# Substitutions in a nanobody directed at an SCP2 domain-containing protein

The target was an SCP2 domain-containing protein from Pseudomonadota.

Target sequence: MKLAFASAAWVDEARRVLEDLVSTRGEAGRKFSVCERFTTAPTDVAPSGTAAWHFRIDGKSVTVGAGEIGDADVQITADYRATLPAARLVYTREILAARATQRAAAPPPGIKGDMTKAPPYLVELHNRLALVTV

Starting nanobody, numbered sequentially: EVQLVESGGGLVQTGGSLRLSCTASGSLYIFPLIGWYRQVPGTQYELVAGIALQTDTIYEDSVKGRFTISRDNAKNTLYLQMNSLKPEDTGMYYCAGLNLLTGRWSWGQGTQVTVSS

The predicted pose of the binder on its target:
Amino acid sequence: MKLAFASAAWVDEARRVLEDLVSTRGEAGRKFSVCERFTTAPTDVAPSGTAAWHFRIDGKSVTVGAGEIGDADVQITADYRATLPAARLVYTREILAARATQRAAAPPPGIKGDMTKAPPYLVELHNRLALVTV
Amino acid sequence: EVQLVESGGGLVQTGGSLRLSCTASGSLYIFPLIGWYRQVPGTQYELVAGIALQTDTIYEDSVKGRFTISRDNAKNTLYLQMNSLKPEDTGMYYCAGLNLLTGRWSWGQGTQVTVSS
């Protein structure tokens, strides 16, 4: 089953994945939160034209929701369509080795905030979602 | 943007050793691939040694058995131990990582390694 990137159904799946990851791999005392905004989203994903979602990790607990939050540790703003190739890409050893010599081509998305508390399972979150993202 | 800062380069005799360090301004966990690259002038950067998915090491054939990559996640630091250095190892060495959150590469400014005969 494939889910439109950052749609309500996609955010529900992200919640399920995150709840699993934090329950099995969460570390007491680790707090980390991210808010992502994707501009120029299709209207069937986000009627306003901006799709947003967020998560807040607190040890072995997480809250996940649609929409923006103002106080996340990391705030990301990126173009929806420019993000889709990365959102669909499962990071494997072979793909990462093939990407080793790529040069920057597109404008970087806006990233602000404190990434020092990012947990070790973020790549796994990404990969599990990438498998179901269209 | 996460910044990467290299240190440890220098001049060394053939057969000698150097240890390169790369300190990140954020958690190394944001990099599904991070590694050491060297530049052949006028061509593409080449991966010398990398760590994929936190634990899976990758080495260029010419450095296998001589170079060892490692990381200290608590210090957000990546290392390259370079032993049995040869003149052909001379080059500018860069720390670079693919940032999970942007899908783009972060690169340091590089550190020069020069191996004399």

All structures and changes in binding were computed predictions, not laboratory measurements.

(1) The first design combined G26Y+Y29R in CDR1, where Gly26 had grazed the target's Met115 and Thr116, and Tyr29 had rested on its Pro119 and Pro120. The pair was predicted to reduce affinity, so the starting nanobody remained the running best. Tyr26 met Met115, but Arg29 lost Pro119 and lay near the target's Arg30. Charge repulsion and loss of the ring were plausible causes, although neither substitution was tested alone.

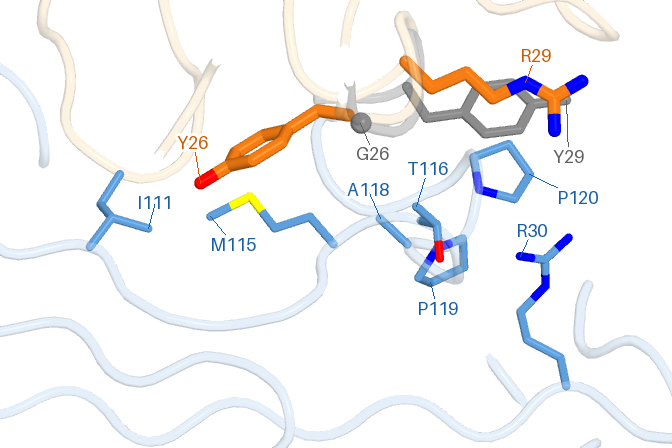
G26Y+Y29R near target Arg30, Met115, Pro119 and Pro120, with old side chains gray, new ones orange and target residues blue. Throughout, dashed lines are the polar contacts of just the one model drawn; a bond that most other predictions lack is treated as absent in the text.

(2) G26M+I30F replaced two CDR1 residues that had only skimmed the target around Met115. Modelled binding was equivalent to that of the running best, and the pair was dropped. Met26 contacted Met115, and Phe30 reached the target's Phe32, Met115, Ala118 and Leu122. Losses elsewhere, including the hydrogen bond from binder Ser27 to the Ala118 backbone, may have offset this packing.

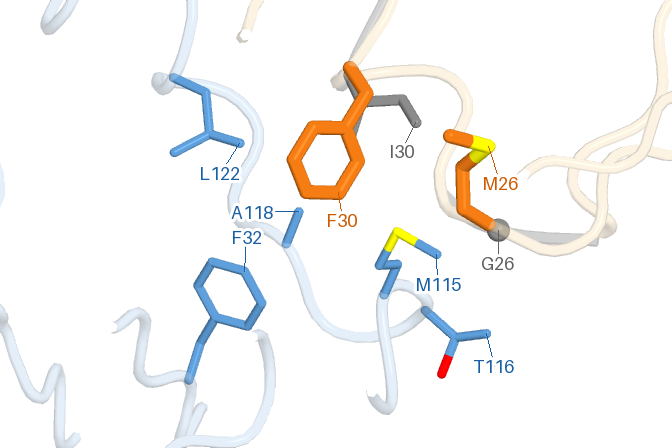
G26M+I30F near target Phe32, Met115, Ala118 and Leu122.

(3) P32W+L100W altered Pro32 in CDR1, which had touched the target's Tyr91, Leu96 and Val123, and Leu100 in CDR3, which had touched its helical Leu122, Val123 and His126. The design was predicted to be far inferior to the running best and was discarded. It could not be placed reliably on the target, perhaps because these sites lacked room for two bulky indole rings.

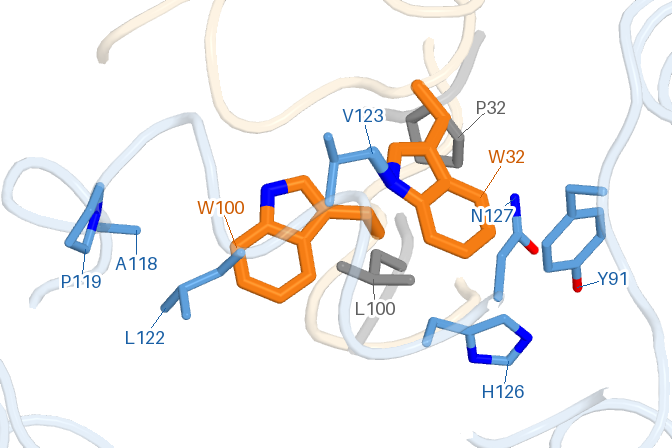
P32W+L100W with target Tyr91, Leu122, Val123 and His126.

(4) L100R placed a charge where the same leucine had lain against the target's Leu122, Val123 and His126. Relative to the running best, it was expected to bind far worse and was rejected. The nanobody shifted, and Arg100 contacted Leu122 and target Tyr91, with a backbone hydrogen bond to the latter, but left Val123 and His126. This largely nonpolar patch probably accommodated a long, charged side chain poorly.

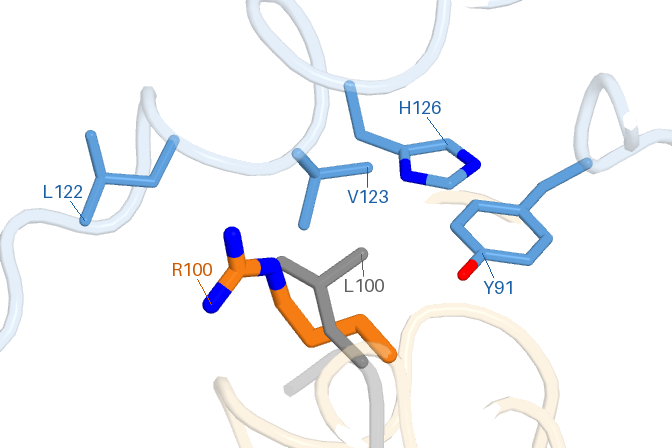
L100R beside target Tyr91, Leu122, Val123 and His126.

(5) Y29F removed the hydroxyl from the CDR1 ring that covered the target's Pro119 and Pro120. The nanobody ended up with about the same predicted binding, and tyrosine was retained. Phe29 contacted both prolines, suggesting that the hydroxyl contributed little.

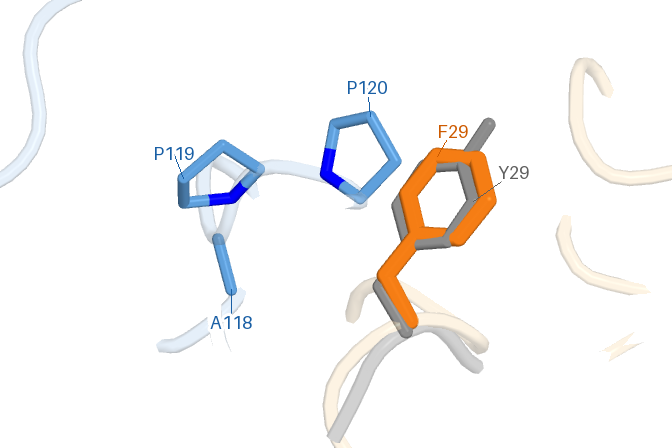
Y29F beside target Pro119 and Pro120.

(6) G26I added a branched side chain where CDR1 had brushed the target's Met115 and Thr116. The substitution was computed to be affinity-neutral and was not kept. Ile26 leaned on Met115, and binder Ile30 gained contact with Met115 and target Ala118, but this extra packing apparently added little.

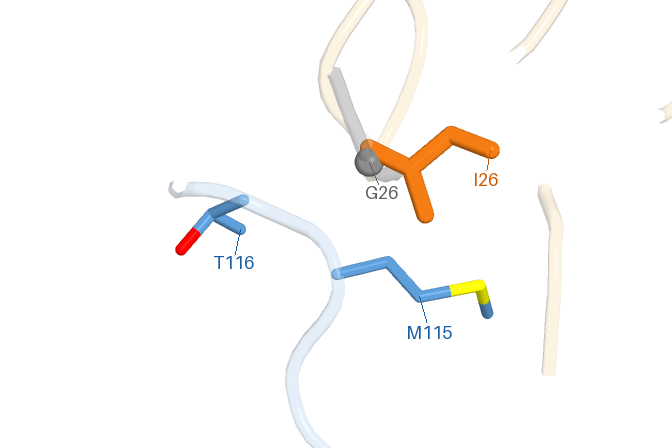
G26I beside target Met115 and Thr116.

(7) G103S changed a CDR3 glycine in marginal contact with the target's Tyr91. Predicted binding improved, and this design became the running best. Ser103 only grazed the target's Ala86, while binder Leu33 gained contact with target Arg99. These contacts did not clearly explain the gain; serine may have restrained the loop, being less flexible than glycine.

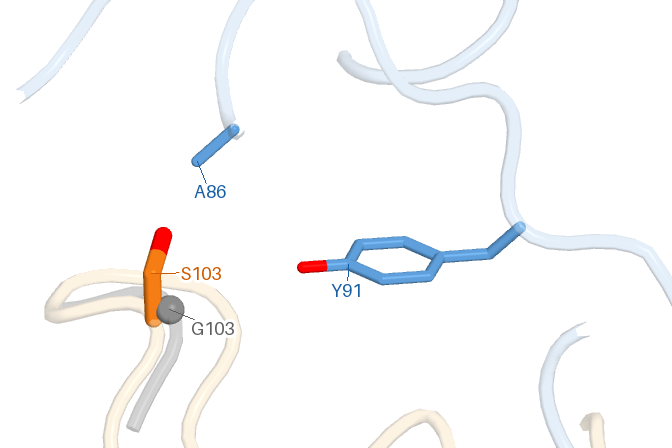
G103S near target Ala86 and Tyr91.

(8) L33F+R104L replaced Leu33 in CDR1, which had touched the target's Leu96, Arg99 and Ala100, and Arg104 in CDR3, which then had no consistent partner. In predicted binding, the design was on par with the running best and was set aside. Phe33 kept Leu96 and Ala100 but lost Arg99, and Leu104 met the target's Pro108, so small gains and losses may have balanced.

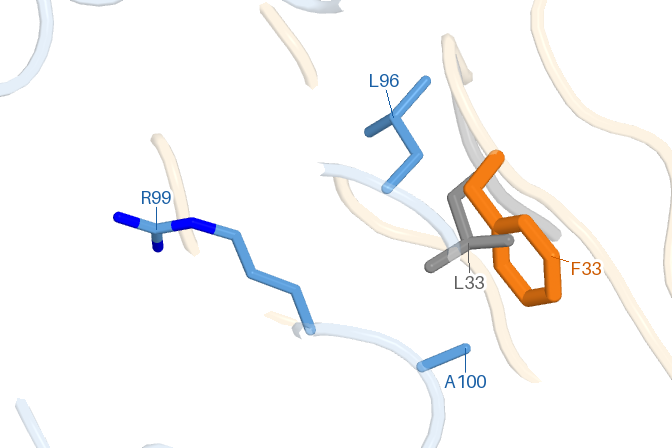
L33F beside target Leu96, Arg99 and Ala100.

(9) G26A+L100I added a methyl group near the target's Met115 and reshaped the CDR3 side chain lying on its Tyr91, Leu122, Val123 and His126. Relative to the running best, the design was expected to bind better, and both substitutions were carried forward. Ala26 settled against Met115, while Ile100 kept the leucine's partners. Either the added contact or a closer fit to the helix could have been responsible.

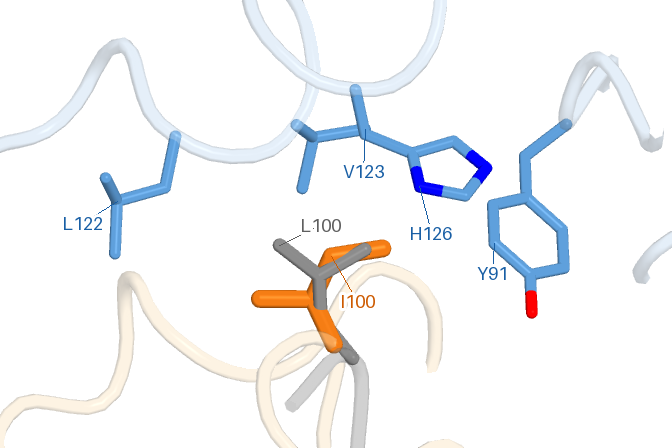
L100I beside target Tyr91, Leu122, Val123 and His126.

(10) L53H+R104L changed Leu53 in CDR2, which had contacted the target's Tyr91, Thr92 and Leu96, and Arg104, by now against its Pro108 and Pro109. The nanobody was modelled as binding about as well as before, and neither substitution was adopted. His53 kept Leu96 and hydrogen-bonded to the Tyr91 backbone, possibly compensating for lost packing, while Leu104 retained only Pro108.

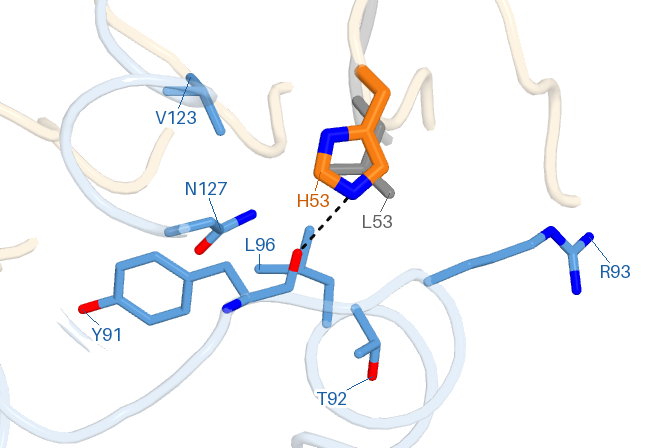
L53H near target Tyr91, Thr92 and Leu96.

(11) L101H introduced a polar ring at a CDR3 position that had rested on the target's Met115. It was predicted to be affinity-neutral and was not retained. His101 also reached the target's strand residues Ile76 and Ile111, but the cost of burying polar nitrogens may have cancelled that benefit.

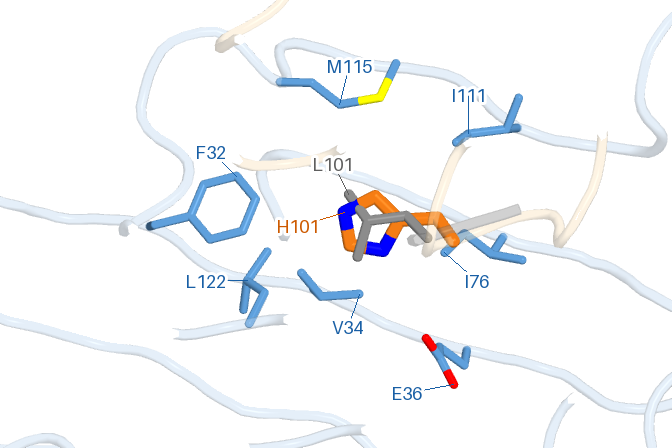
L101H among target Ile76, Ile111 and Met115.

(12) Y29Q exchanged the CDR1 ring over the target's Pro119 and Pro120 for a flexible amide. Computed binding was worse than for the running best, so tyrosine stayed. Gln29 held only Pro120, and binder Ser27 lost its hydrogen bonds to the target backbone at Met115 and Ala118. A ring probably both covered the prolines and steadied CDR1, consistent with the tolerance of phenylalanine.

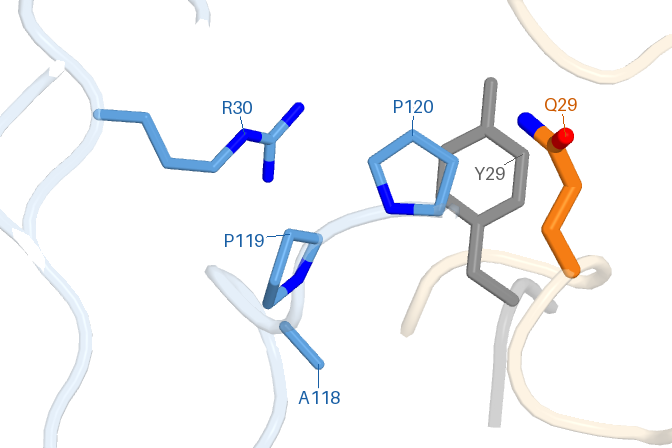
Y29Q near target Ala118, Pro119 and Pro120.

(13) L101F put a nonpolar ring in place of the CDR3 leucine that had contacted the target's Met115. Predicted binding was superior, making this design the running best. Phe101 engaged the target's Phe32, Val34, Ile76, Ile111, Met115 and Leu122. It appeared to fill a hydrophobic pocket between strands and helix more fully than leucine, without the polarity of histidine.

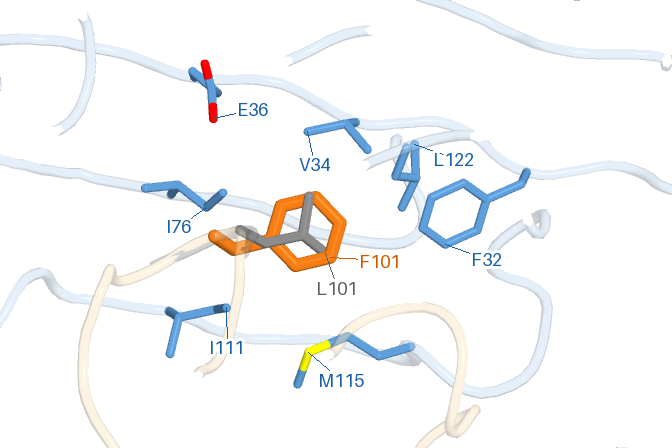
L101F among target Phe32, Val34, Ile76, Ile111, Met115 and Leu122.

(14) I58L+F101I altered Ile58 in CDR2, which had touched the target's Arg93, together with the phenylalanine in that pocket. The pair was predicted to reduce affinity greatly and was rejected. Leu58 kept Arg93 and added target Ala97, whereas Ile101 lost target Val34 and Ile111, and neighbouring CDR3 residues also lost contacts. An underfilled pocket seemed the likelier cause, although I58L was not tested separately.

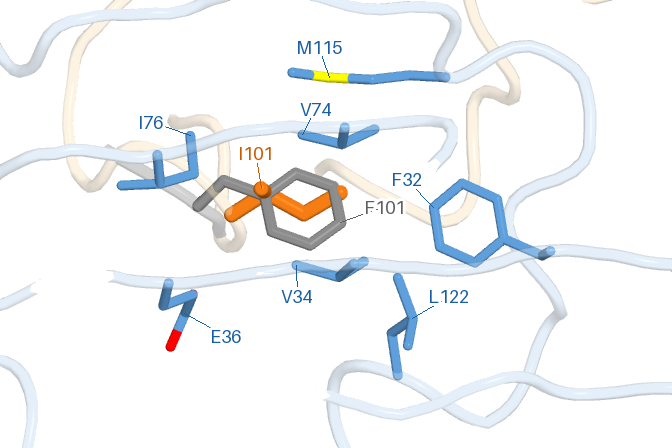
F101I among target Phe32, Val34, Ile76, Met115 and Leu122.

(15) R104M replaced a CDR3 arginine that now lay along the target's Ala104, Pro108 and Pro109 and hydrogen-bonded to its backbone at Ala106 and Pro107. Relative to the running best, binding was expected to be about the same, and arginine stayed. Met104 touched the target's Ala105, Ala106 and Pro108 without those bonds, suggesting that they were dispensable.

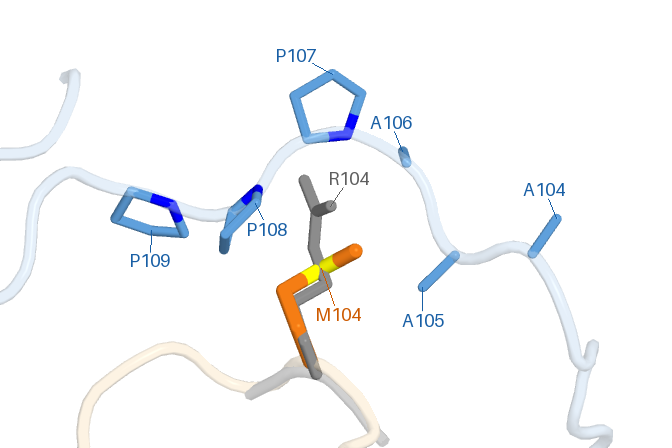
R104M along the target loop from Ala104 to Pro109.

(16) F101H+S103G changed the pocket-filling phenylalanine and the CDR3 serine that had lightly touched the target's Ala86 and Tyr91. The nanobody ended up with weaker predicted binding, and the pair was discarded. His101 lost the target's Phe32, Val34 and Leu122, while Gly103 only brushed Tyr91. Both substitutions removed residues that had earlier helped individually, so both probably contributed.

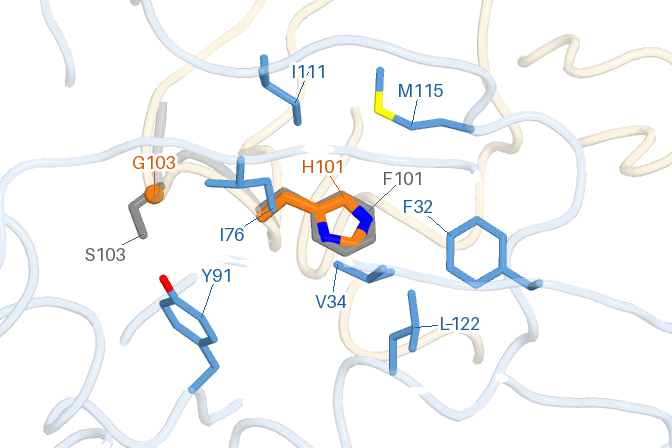
F101H+S103G near target Phe32, Val34, Tyr91 and Leu122.

(17) R104H placed a shorter side chain where the arginine had contacted the target loop between Ala104 and Pro109. Modelled binding was equivalent to that of the running best, which remained unchanged. His104 lay against the target's Pro107, Pro108 and Pro109 without the arginine's hydrogen bonds, again suggesting a permissive position.

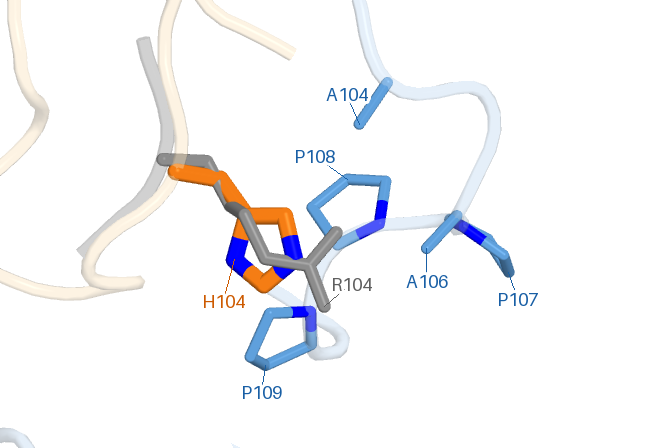
R104H beside target Pro107, Pro108 and Pro109.

The best design overall was design 13, carrying G26A+L100I+L101F+G103S. It was predicted to bind far better than the starting nanobody, with a confidently modelled interface.

Final sequence: EVQLVESGGGLVQTGGSLRLSCTASASLYIFPLIGWYRQVPGTQYELVAGIALQTDTIYEDSVKGRFTISRDNAKNTLYLQMNSLKPEDTGMYYCAGLNIFTSRWSWGQGTQVTVSS

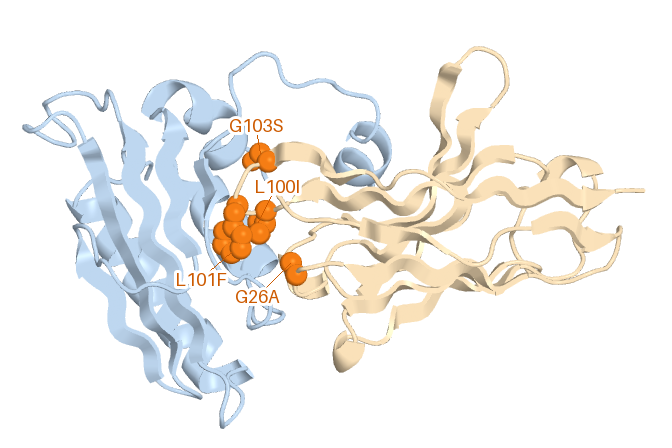
The final complex, with the target pale blue, the nanobody pale orange and the substituted side chains as orange spheres.

Taken together, the predictions favored a largely hydrophobic interface built on CDR3. Binder position 101 did best with phenylalanine, in the pocket lined by the target's Phe32, Val34, Ile76, Ile111, Met115 and Leu122. Position 100 suited a medium-sized aliphatic residue against the adjacent helix, with isoleucine favored when paired with alanine at 26. Serine was preferred to glycine at 103, and position 29 called for an aromatic ring over the target's Pro119 and Pro120. Binder Pro32 and Leu53 covered target Tyr91 and Leu96, and binder Ser27 formed a backbone hydrogen bond with Met115, whereas position 104 tolerated varied side chains. The predictions disfavored arginine at 100, paired tryptophans at 32 and 100, and designs that lost the ring at 29 or exchanged Phe101 for a smaller or more polar residue.